How does a binder get a grip on a helical surface covered in charge? This site, on a DUF465 domain-containing protein from Acidithiobacillaceae, mixes acidic and basic side chains with small nonpolar patches. Covering those patches means pushing water away from the charges beside them, and the binder has to make up that cost.

The target sequence: MQTEHQDLKKEFPQLAARMDVLQQSNAHFAKAFDEFNALTAEIEHIERNDAATGESVLEQMKKRRLALKDEIYQIASA

Our starting binder, a nanobody of 124 residues: DVQLVESGGGLVQPGGSLRLSCAASGLIYHYRIRSWFRQAPGKEREFIGAINWRDGTTYYAVSEKGRFTISRDNSKNTLYLQMNSLRPEDTAVYYCAAGVNPNRAPDVGSVHYWGQGTLVTVSS

Predicted starting complex, target first:
């Protein structure tokens, strides 16, 4: 079971300051960033507690999280 | 792909009670902040109260003065609003809402998904 925490600013330290600015100035970015963090926390909760959420649901959550990560990166690196 | 469906609205006399329901479906698991808002004609959408879906903690707008109670049924993914001692000024469309940010009081800007609304009319 993988319970490793994903932190966007640690993963992309060169973009961290830009992300700080965008979280305050861009409502769309802020919502995407917040949802990424919420998905990460819920995925970790499910995997750590071996909850009976279903393999397909967990896969959907991980796909959504990856899509959000890509969107966040594209906005922050533009 | 997330849907929130409110029900239970209708016409009620002053002093009466109603229980509103909001059934959630789709990829909803990380939307831990579930809330009720309402919008009276000609007014802005107004926060009523919210629940943290994980731990069941509730909080309410001060203006409700204990007449409204939020509860949930985890097994049905359903949020409830029990409204008592209804008054004509409670007439509004009532909206169910979902968001993710537990560190901030819900406001219109922080909501990720809205339901379609259910009309409550309080009239003699």
């Amino acid at each position: 079971m993988q319970t490793e925490h994903q932190d966007l600013k640690k993963e992309f330290p060169q973009l961290a300051a830009r992300m700080d600015v965008l979280q305050q100035s861009n409502a769309h970015f802020a919502k995407a960033f917040d949802e990424f963090n919420a998905l990460t926390a819920e995925i970790e909760h499910i995997e750590r507690n071996d909850a009976a959420t279903g393999e397909s649901v967990l896969e959907q959550m991980k796909k959504r999280r990856l899509a959000l990560k890509d969107e966040i990166y594209q906005i922050a690196s533009a | 792909d997330v849907q929130l469906v409110e029900s239970g609205g209708g016409l009620v006399q002053p002093g009466g009670s109603l229980r509103l329901s909001c059934a959630a479906s789709g990829l909803i698991y990380h939307y831990r902040i579930r809330s009720w808002f309402r919008q009276a004609p000609g007014k802005e959408r107004e926060f009523i109260g919210a629940i943290n879906w994980r731990d069941g903690t509730t909080y309410y707008a001060v203006s409700e003065k204990g007449r409204f109670t939020i509860s949930r049924d985890n097994s049905k993914n359903t949020l409830y609003l029990q409204m008592n001692s209804l008054r004509p000024e409670d007439t509004a469309v009532y909206y169910c809402a979902a968001g993710v940010n537990p560190n901030r009081a819900p406001d219109v800007g922080s909501v990720h998904y809205w339901g379609q609304g259910t009309l409550v009319t309080v009239s003699s």

Residues are numbered sequentially along each chain, without an antibody numbering scheme. All structures here are predictions, and every effect on binding is computed from them rather than measured. We compare each mutant with the template, meaning the best design so far.

## Position 30: histidine to phenylalanine

Up, down or flat: what does H30F do to binding? Down, and far down, in the prediction. In CDR1, H30 hydrogen-bonds to the target's E35 and rests against E35, A38 and L39. Phenylalanine offers a ring without the nitrogens needed for that bond, which may be why the mutant cannot be placed reliably on the target. We keep the histidine.

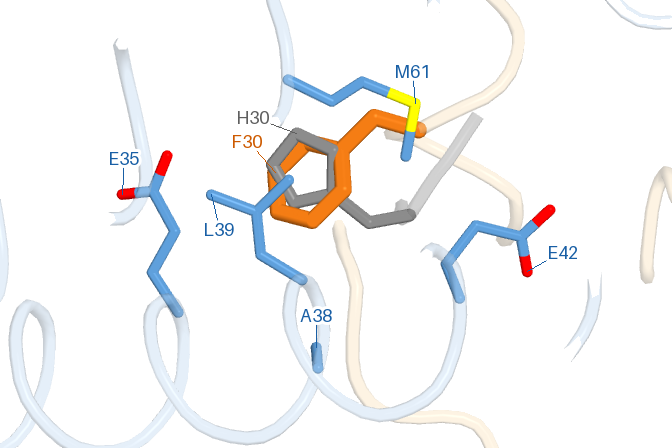
H30F is shown with the old side chain in gray, the new one in orange, and target residues E35, A38, L39, E42 and M61 in blue. These views use one predicted model apiece and draw its polar contacts as dashes; the description keeps to bonds found in a majority of the models.

## Position 110: serine to alanine

Which way does S110A shift affinity? Upward, by the prediction, and this mutant becomes the template. The swap removes a hydroxyl from CDR3, but either residue only grazes the target's K31. Elsewhere, the binder's Y31 now settles against the target's E35, so the benefit may be indirect.

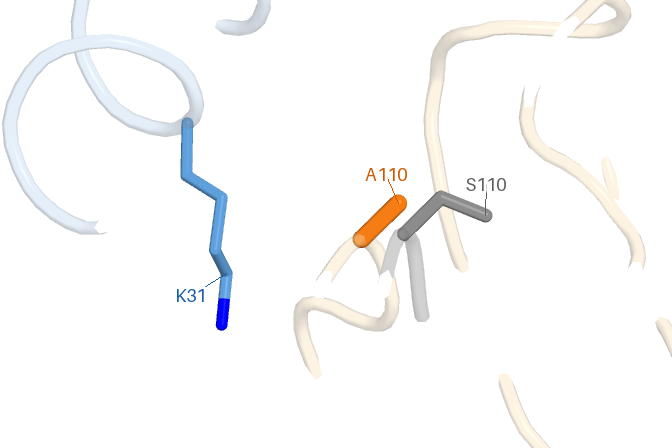
S110A is shown beside the target's K31.

## Position 101: asparagine to lysine

How does N101K compare with the template? Its predicted affinity falls short, so asparagine stays. N101, in CDR3, hydrogen-bonds to the target's D34. Lysine lies against that aspartate and forms a salt bridge, while the binder's V100 loses contact with the target's E35. Perhaps the new charge pair does not repay the cost of dehydrating and immobilizing a long side chain.

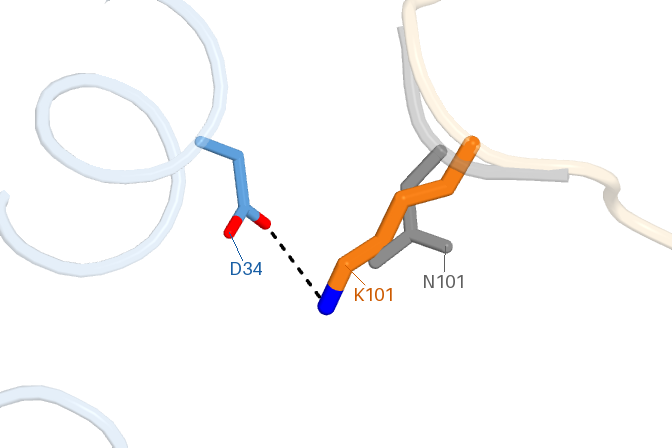
N101K is shown with the target's D34.

## Position 27: leucine to tyrosine

Does binding rise, fall or hold with L27Y? It is predicted to fall. L27, in CDR1, nestles against the target's Q60, M61 and R64, whereas tyrosine keeps only Q60. The contact between binder V100 and target E35 also goes. A ring tipped with a hydroxyl seems to fit poorly against methionine and the carbon stems of its neighbors.

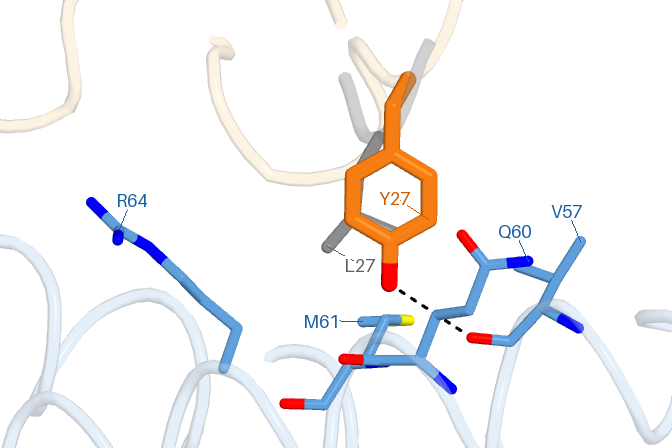
L27Y is shown among target residues V57, Q60, M61 and R64.

## Position 27: leucine to phenylalanine

In which direction does L27F move affinity? Neither; it is predicted to stay about the same, and we keep leucine. Phenylalanine preserves the contacts with the target's Q60, M61 and R64, which points to the hydroxyl as tyrosine's difficulty. Binder V100 loses touch with target E35 here too, so that loss alone need not be costly.

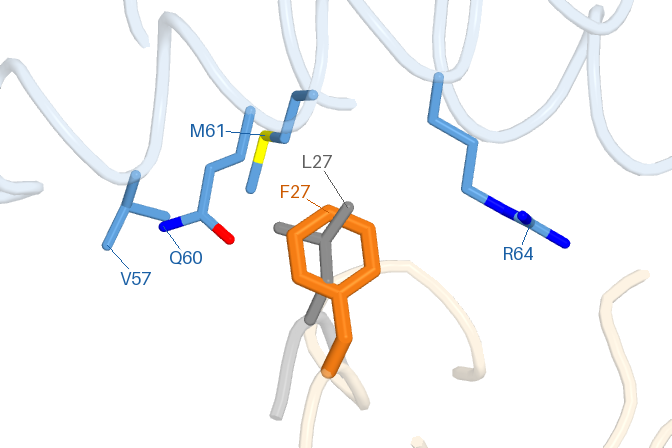
L27F is shown among target residues V57, Q60, M61 and R64.

## Position 32: arginine to lysine

Where does R32K stand against the template? Ahead in predicted affinity, so we carry it forward with S110A. At this CDR1 position, both residues form a salt bridge with the target's E42. Lysine's compact charged tip may fit more easily than arginine's broad one, but the contacts themselves do not explain the gain.

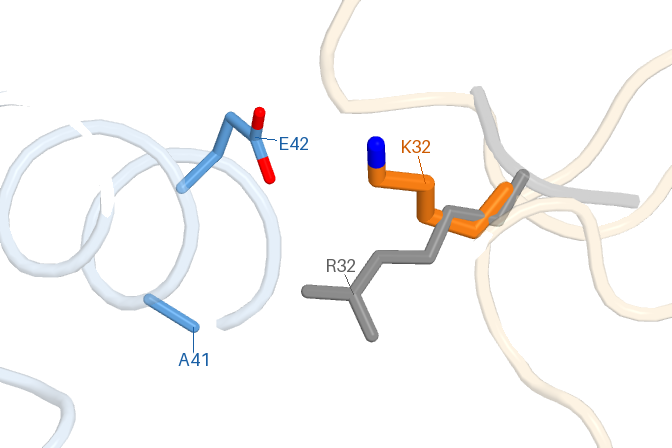
R32K is shown with the target's A41 and E42.

## Position 109: glycine to aspartate

Is binding up, down or flat with G109D? Flat, as modelled, and the template stands. In the starting design, this CDR3 glycine makes a backbone hydrogen bond to the target's K31, but in the current template it merely brushes that lysine. Aspartate does no more, and its negative charge gains no salt bridge.

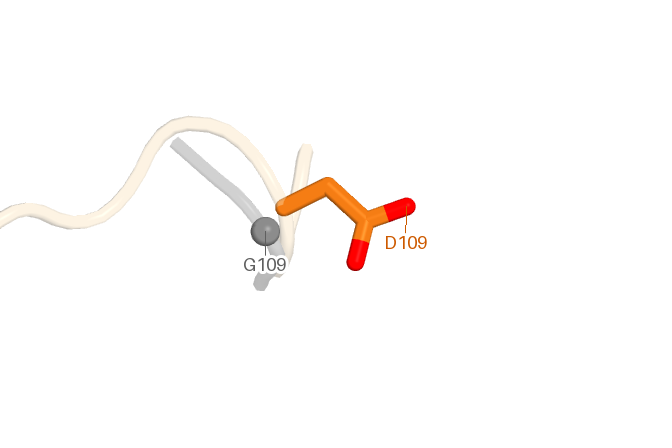
G109D is shown with no target residue close enough to be drawn.

## Position 31: tyrosine to glutamate

Where would you expect Y31E to send affinity? Steeply downward, the prediction says. The binder's Y31, in CDR1, lies against the target's E35 and hydrogen-bonds to it. With glutamate there, no trustworthy arrangement of the complex emerges. The swap removes an aromatic ring and brings one acid toward another, and either could contribute.

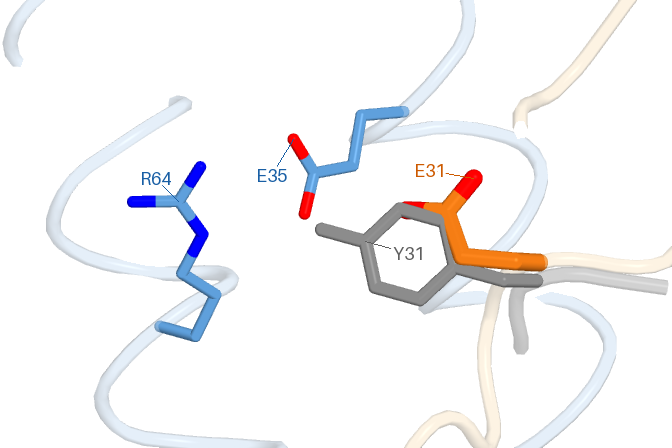
Y31E is laid onto the template's pose, with the target's E35 and R64.

## Position 111: valine to glutamate

Does V111E beat, match or trail the template? It trails in predicted binding, so valine remains. Both residues hydrogen-bond to the target's K31 through the CDR3 backbone, leaving the drop unexplained by contacts. Notice that an acid placed near a lysine does not automatically pair with it.

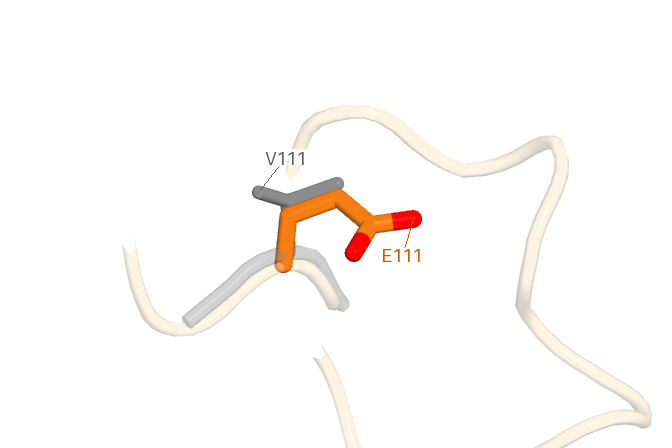
V111E is shown with no target residue near enough to appear.

## Position 104: arginine to asparagine

Does R104N strengthen binding, weaken it or leave it alone? The computed binding hardly changes, and we keep arginine. R104, in CDR3, has no consistent contact with the target, and asparagine only skims the target's D34. The position seems too peripheral for this loss of charge to matter.

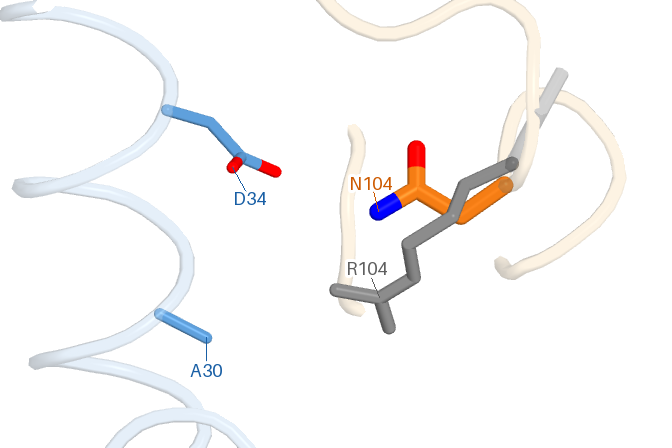
R104N is shown with the target's A30 and D34.

## Position 31: tyrosine to isoleucine

Which way does affinity go with Y31I? The prediction is a large drop. Tyrosine's hydrogen bond and packing with the target's E35 both disappear, and isoleucine makes no lasting contact in their place. Since this swap adds no charge, repulsion cannot explain every loss at this position. A short, branched side chain probably lacks the ring's reach and flat face.

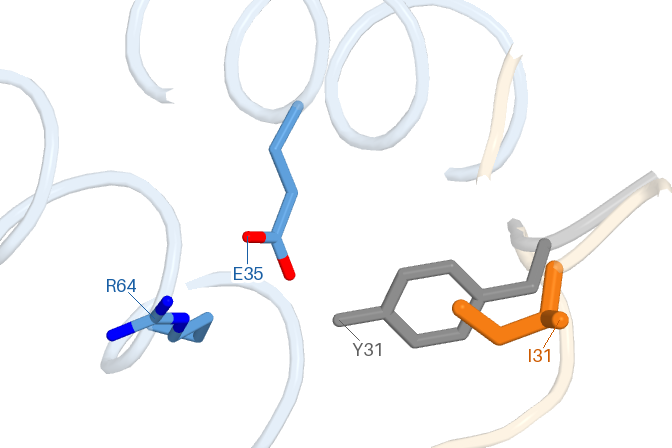
Y31I is shown with the target's E35 and R64.

## Position 30: phenylalanine in a different background

How does H30F compare with a template that now carries S110A/R32K? It falls far short in predicted affinity. H30 here touches the target's E42 as well as E35, A38 and L39, and still hydrogen-bonds to E35. Phenylalanine again leaves the binder without a dependable placement, so the gains elsewhere do not appear to make histidine dispensable.

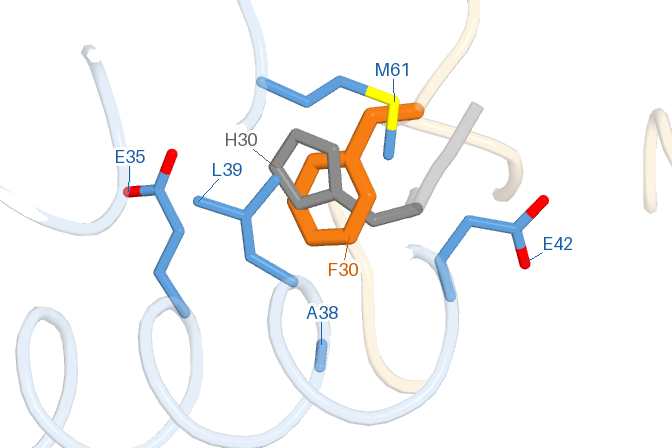
H30F is shown among target residues E35, A38, L39, E42 and M61.

## Position 100: valine to asparagine

Up, down or flat for V100N? Sharply down, as computed. V100, in CDR3, sits against the target's D34, E35 and A38, and with asparagine the modelled complex becomes uncertain. Valine probably covers the alanine and the carbon portions of the two acids, where a polar amide would shed water for little return.

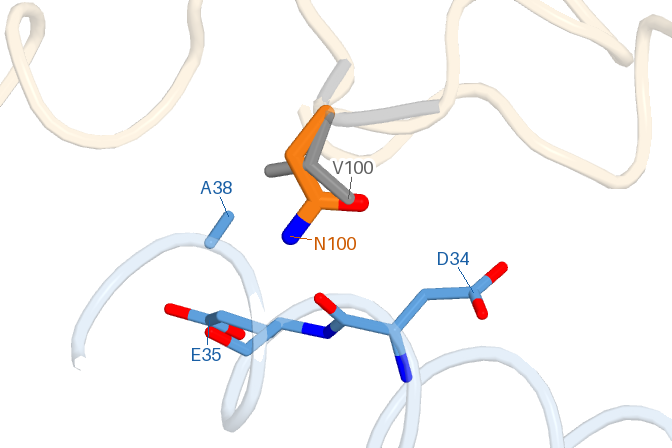
V100N is laid onto the template's pose, with the target's D34, E35 and A38.

## Position 29: tyrosine to lysine

What shift in affinity would you expect from Y29K? Essentially none is predicted, and tyrosine stays. Y29, in CDR1, leans on the target's V57 and M61. Lysine keeps both contacts and also reaches the target's T53. Its long carbon chain can presumably stand in for the ring on this nonpolar patch.

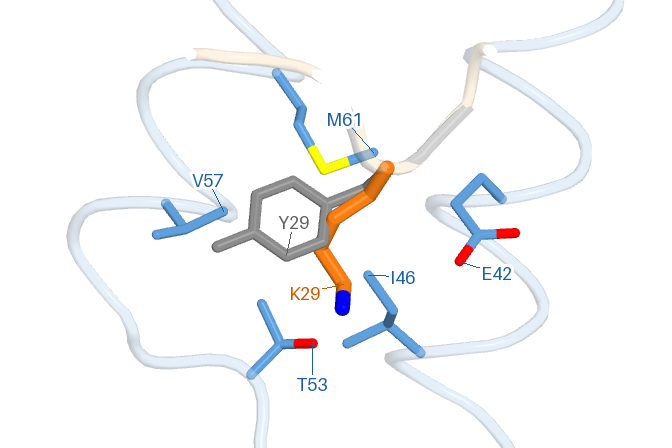
Y29K is shown among target residues E42, I46, T53, V57 and M61.

## Position 31: tyrosine to phenylalanine

How does Y31F fare against the template? It comes out ahead in predicted binding and becomes the new template. Phenylalanine gives up the hydrogen bond to the target's E35 but still lies against that residue. Taken with the glutamate and isoleucine mutants, this suggests that the ring is what counts. The hydroxyl may cost more to dehydrate than its bond returns.

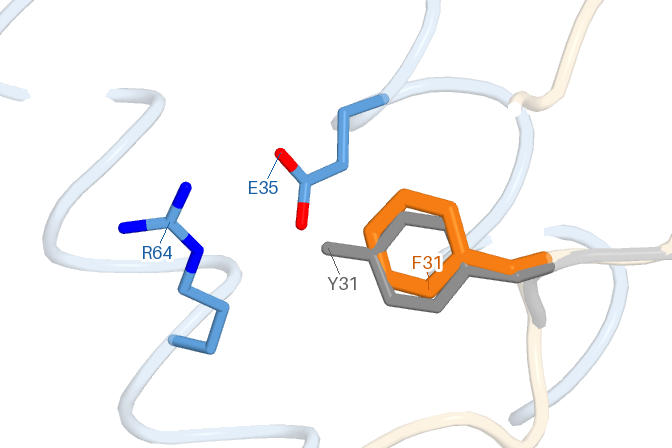
Y31F is shown with the target's E35 and R64.

## Position 30: histidine to methionine

Does binding rise, fall or hold with H30M? It is predicted to fall a long way, and histidine is retained. Methionine still touches the target's A38 and L39, but loses the contacts with E35 and E42, including the hydrogen bond to E35. As with phenylalanine, nonpolar bulk seems unable to replace a polar ring.

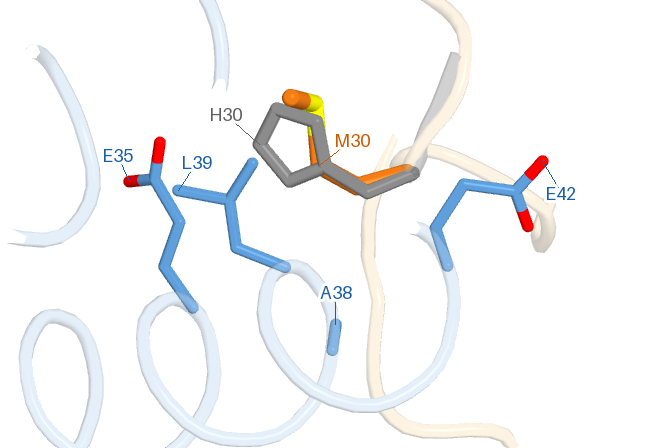
H30M is shown among target residues E35, A38, L39 and E42.

## What does this target want?

The best design in the series carries Y31F/R32K/S110A. Its modelled interface is confident, and it is predicted to bind far better than the start.

Its sequence: DVQLVESGGGLVQPGGSLRLSCAASGLIYHFKIRSWFRQAPGKEREFIGAINWRDGTTYYAVSEKGRFTISRDNSKNTLYLQMNSLRPEDTAVYYCAAGVNPNRAPDVGAVHYWGQGTLVTVSS

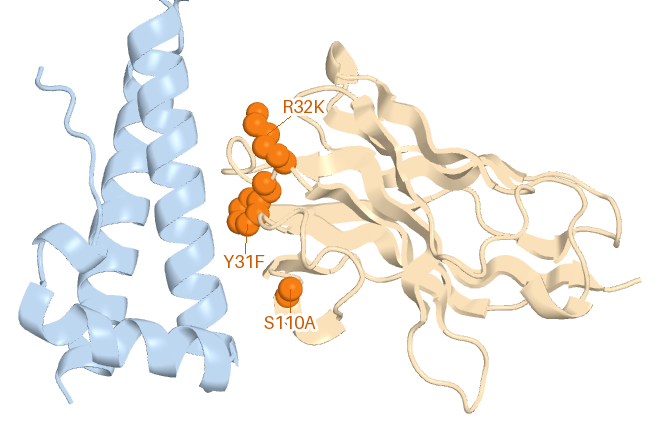
The whole final complex is shown with the target in pale blue, the binder in pale orange and the side chains of Y31F/R32K/S110A as orange spheres.

The predictions favor a binder centered on the target's helical stretch from D34 to E42. In CDR1, that means histidine at 30 to hydrogen-bond with target E35 while covering A38 and L39, and an aromatic ring at 31, preferably phenylalanine. At 32, lysine is preferred to arginine for pairing with target E42.

In CDR3, they favor a small nonpolar valine at 100 against target A38, and asparagine at 101 to bond with target D34. The binder's V111 and H112 hold the target's K31 through hydrogen bonds involving backbone atoms, and alanine is preferred to serine at 110 despite little direct contact.

Around the target's M61 there is more latitude: leucine or phenylalanine serves at binder position 27, and tyrosine or lysine at 29. The peripheral binder positions 104 and 109 also tolerate the swaps tried.

What should a binder avoid? The largest predicted losses come from nonpolar replacements at 30, losing the ring at 31 and a polar amide at 100. Tyrosine at 27, lysine at 101 and glutamate at 111 cost less but are also disfavored. Charged as this surface is, none of the swaps that add a charge improves predicted binding, and the predictions favor close packing with a few well-placed polar groups.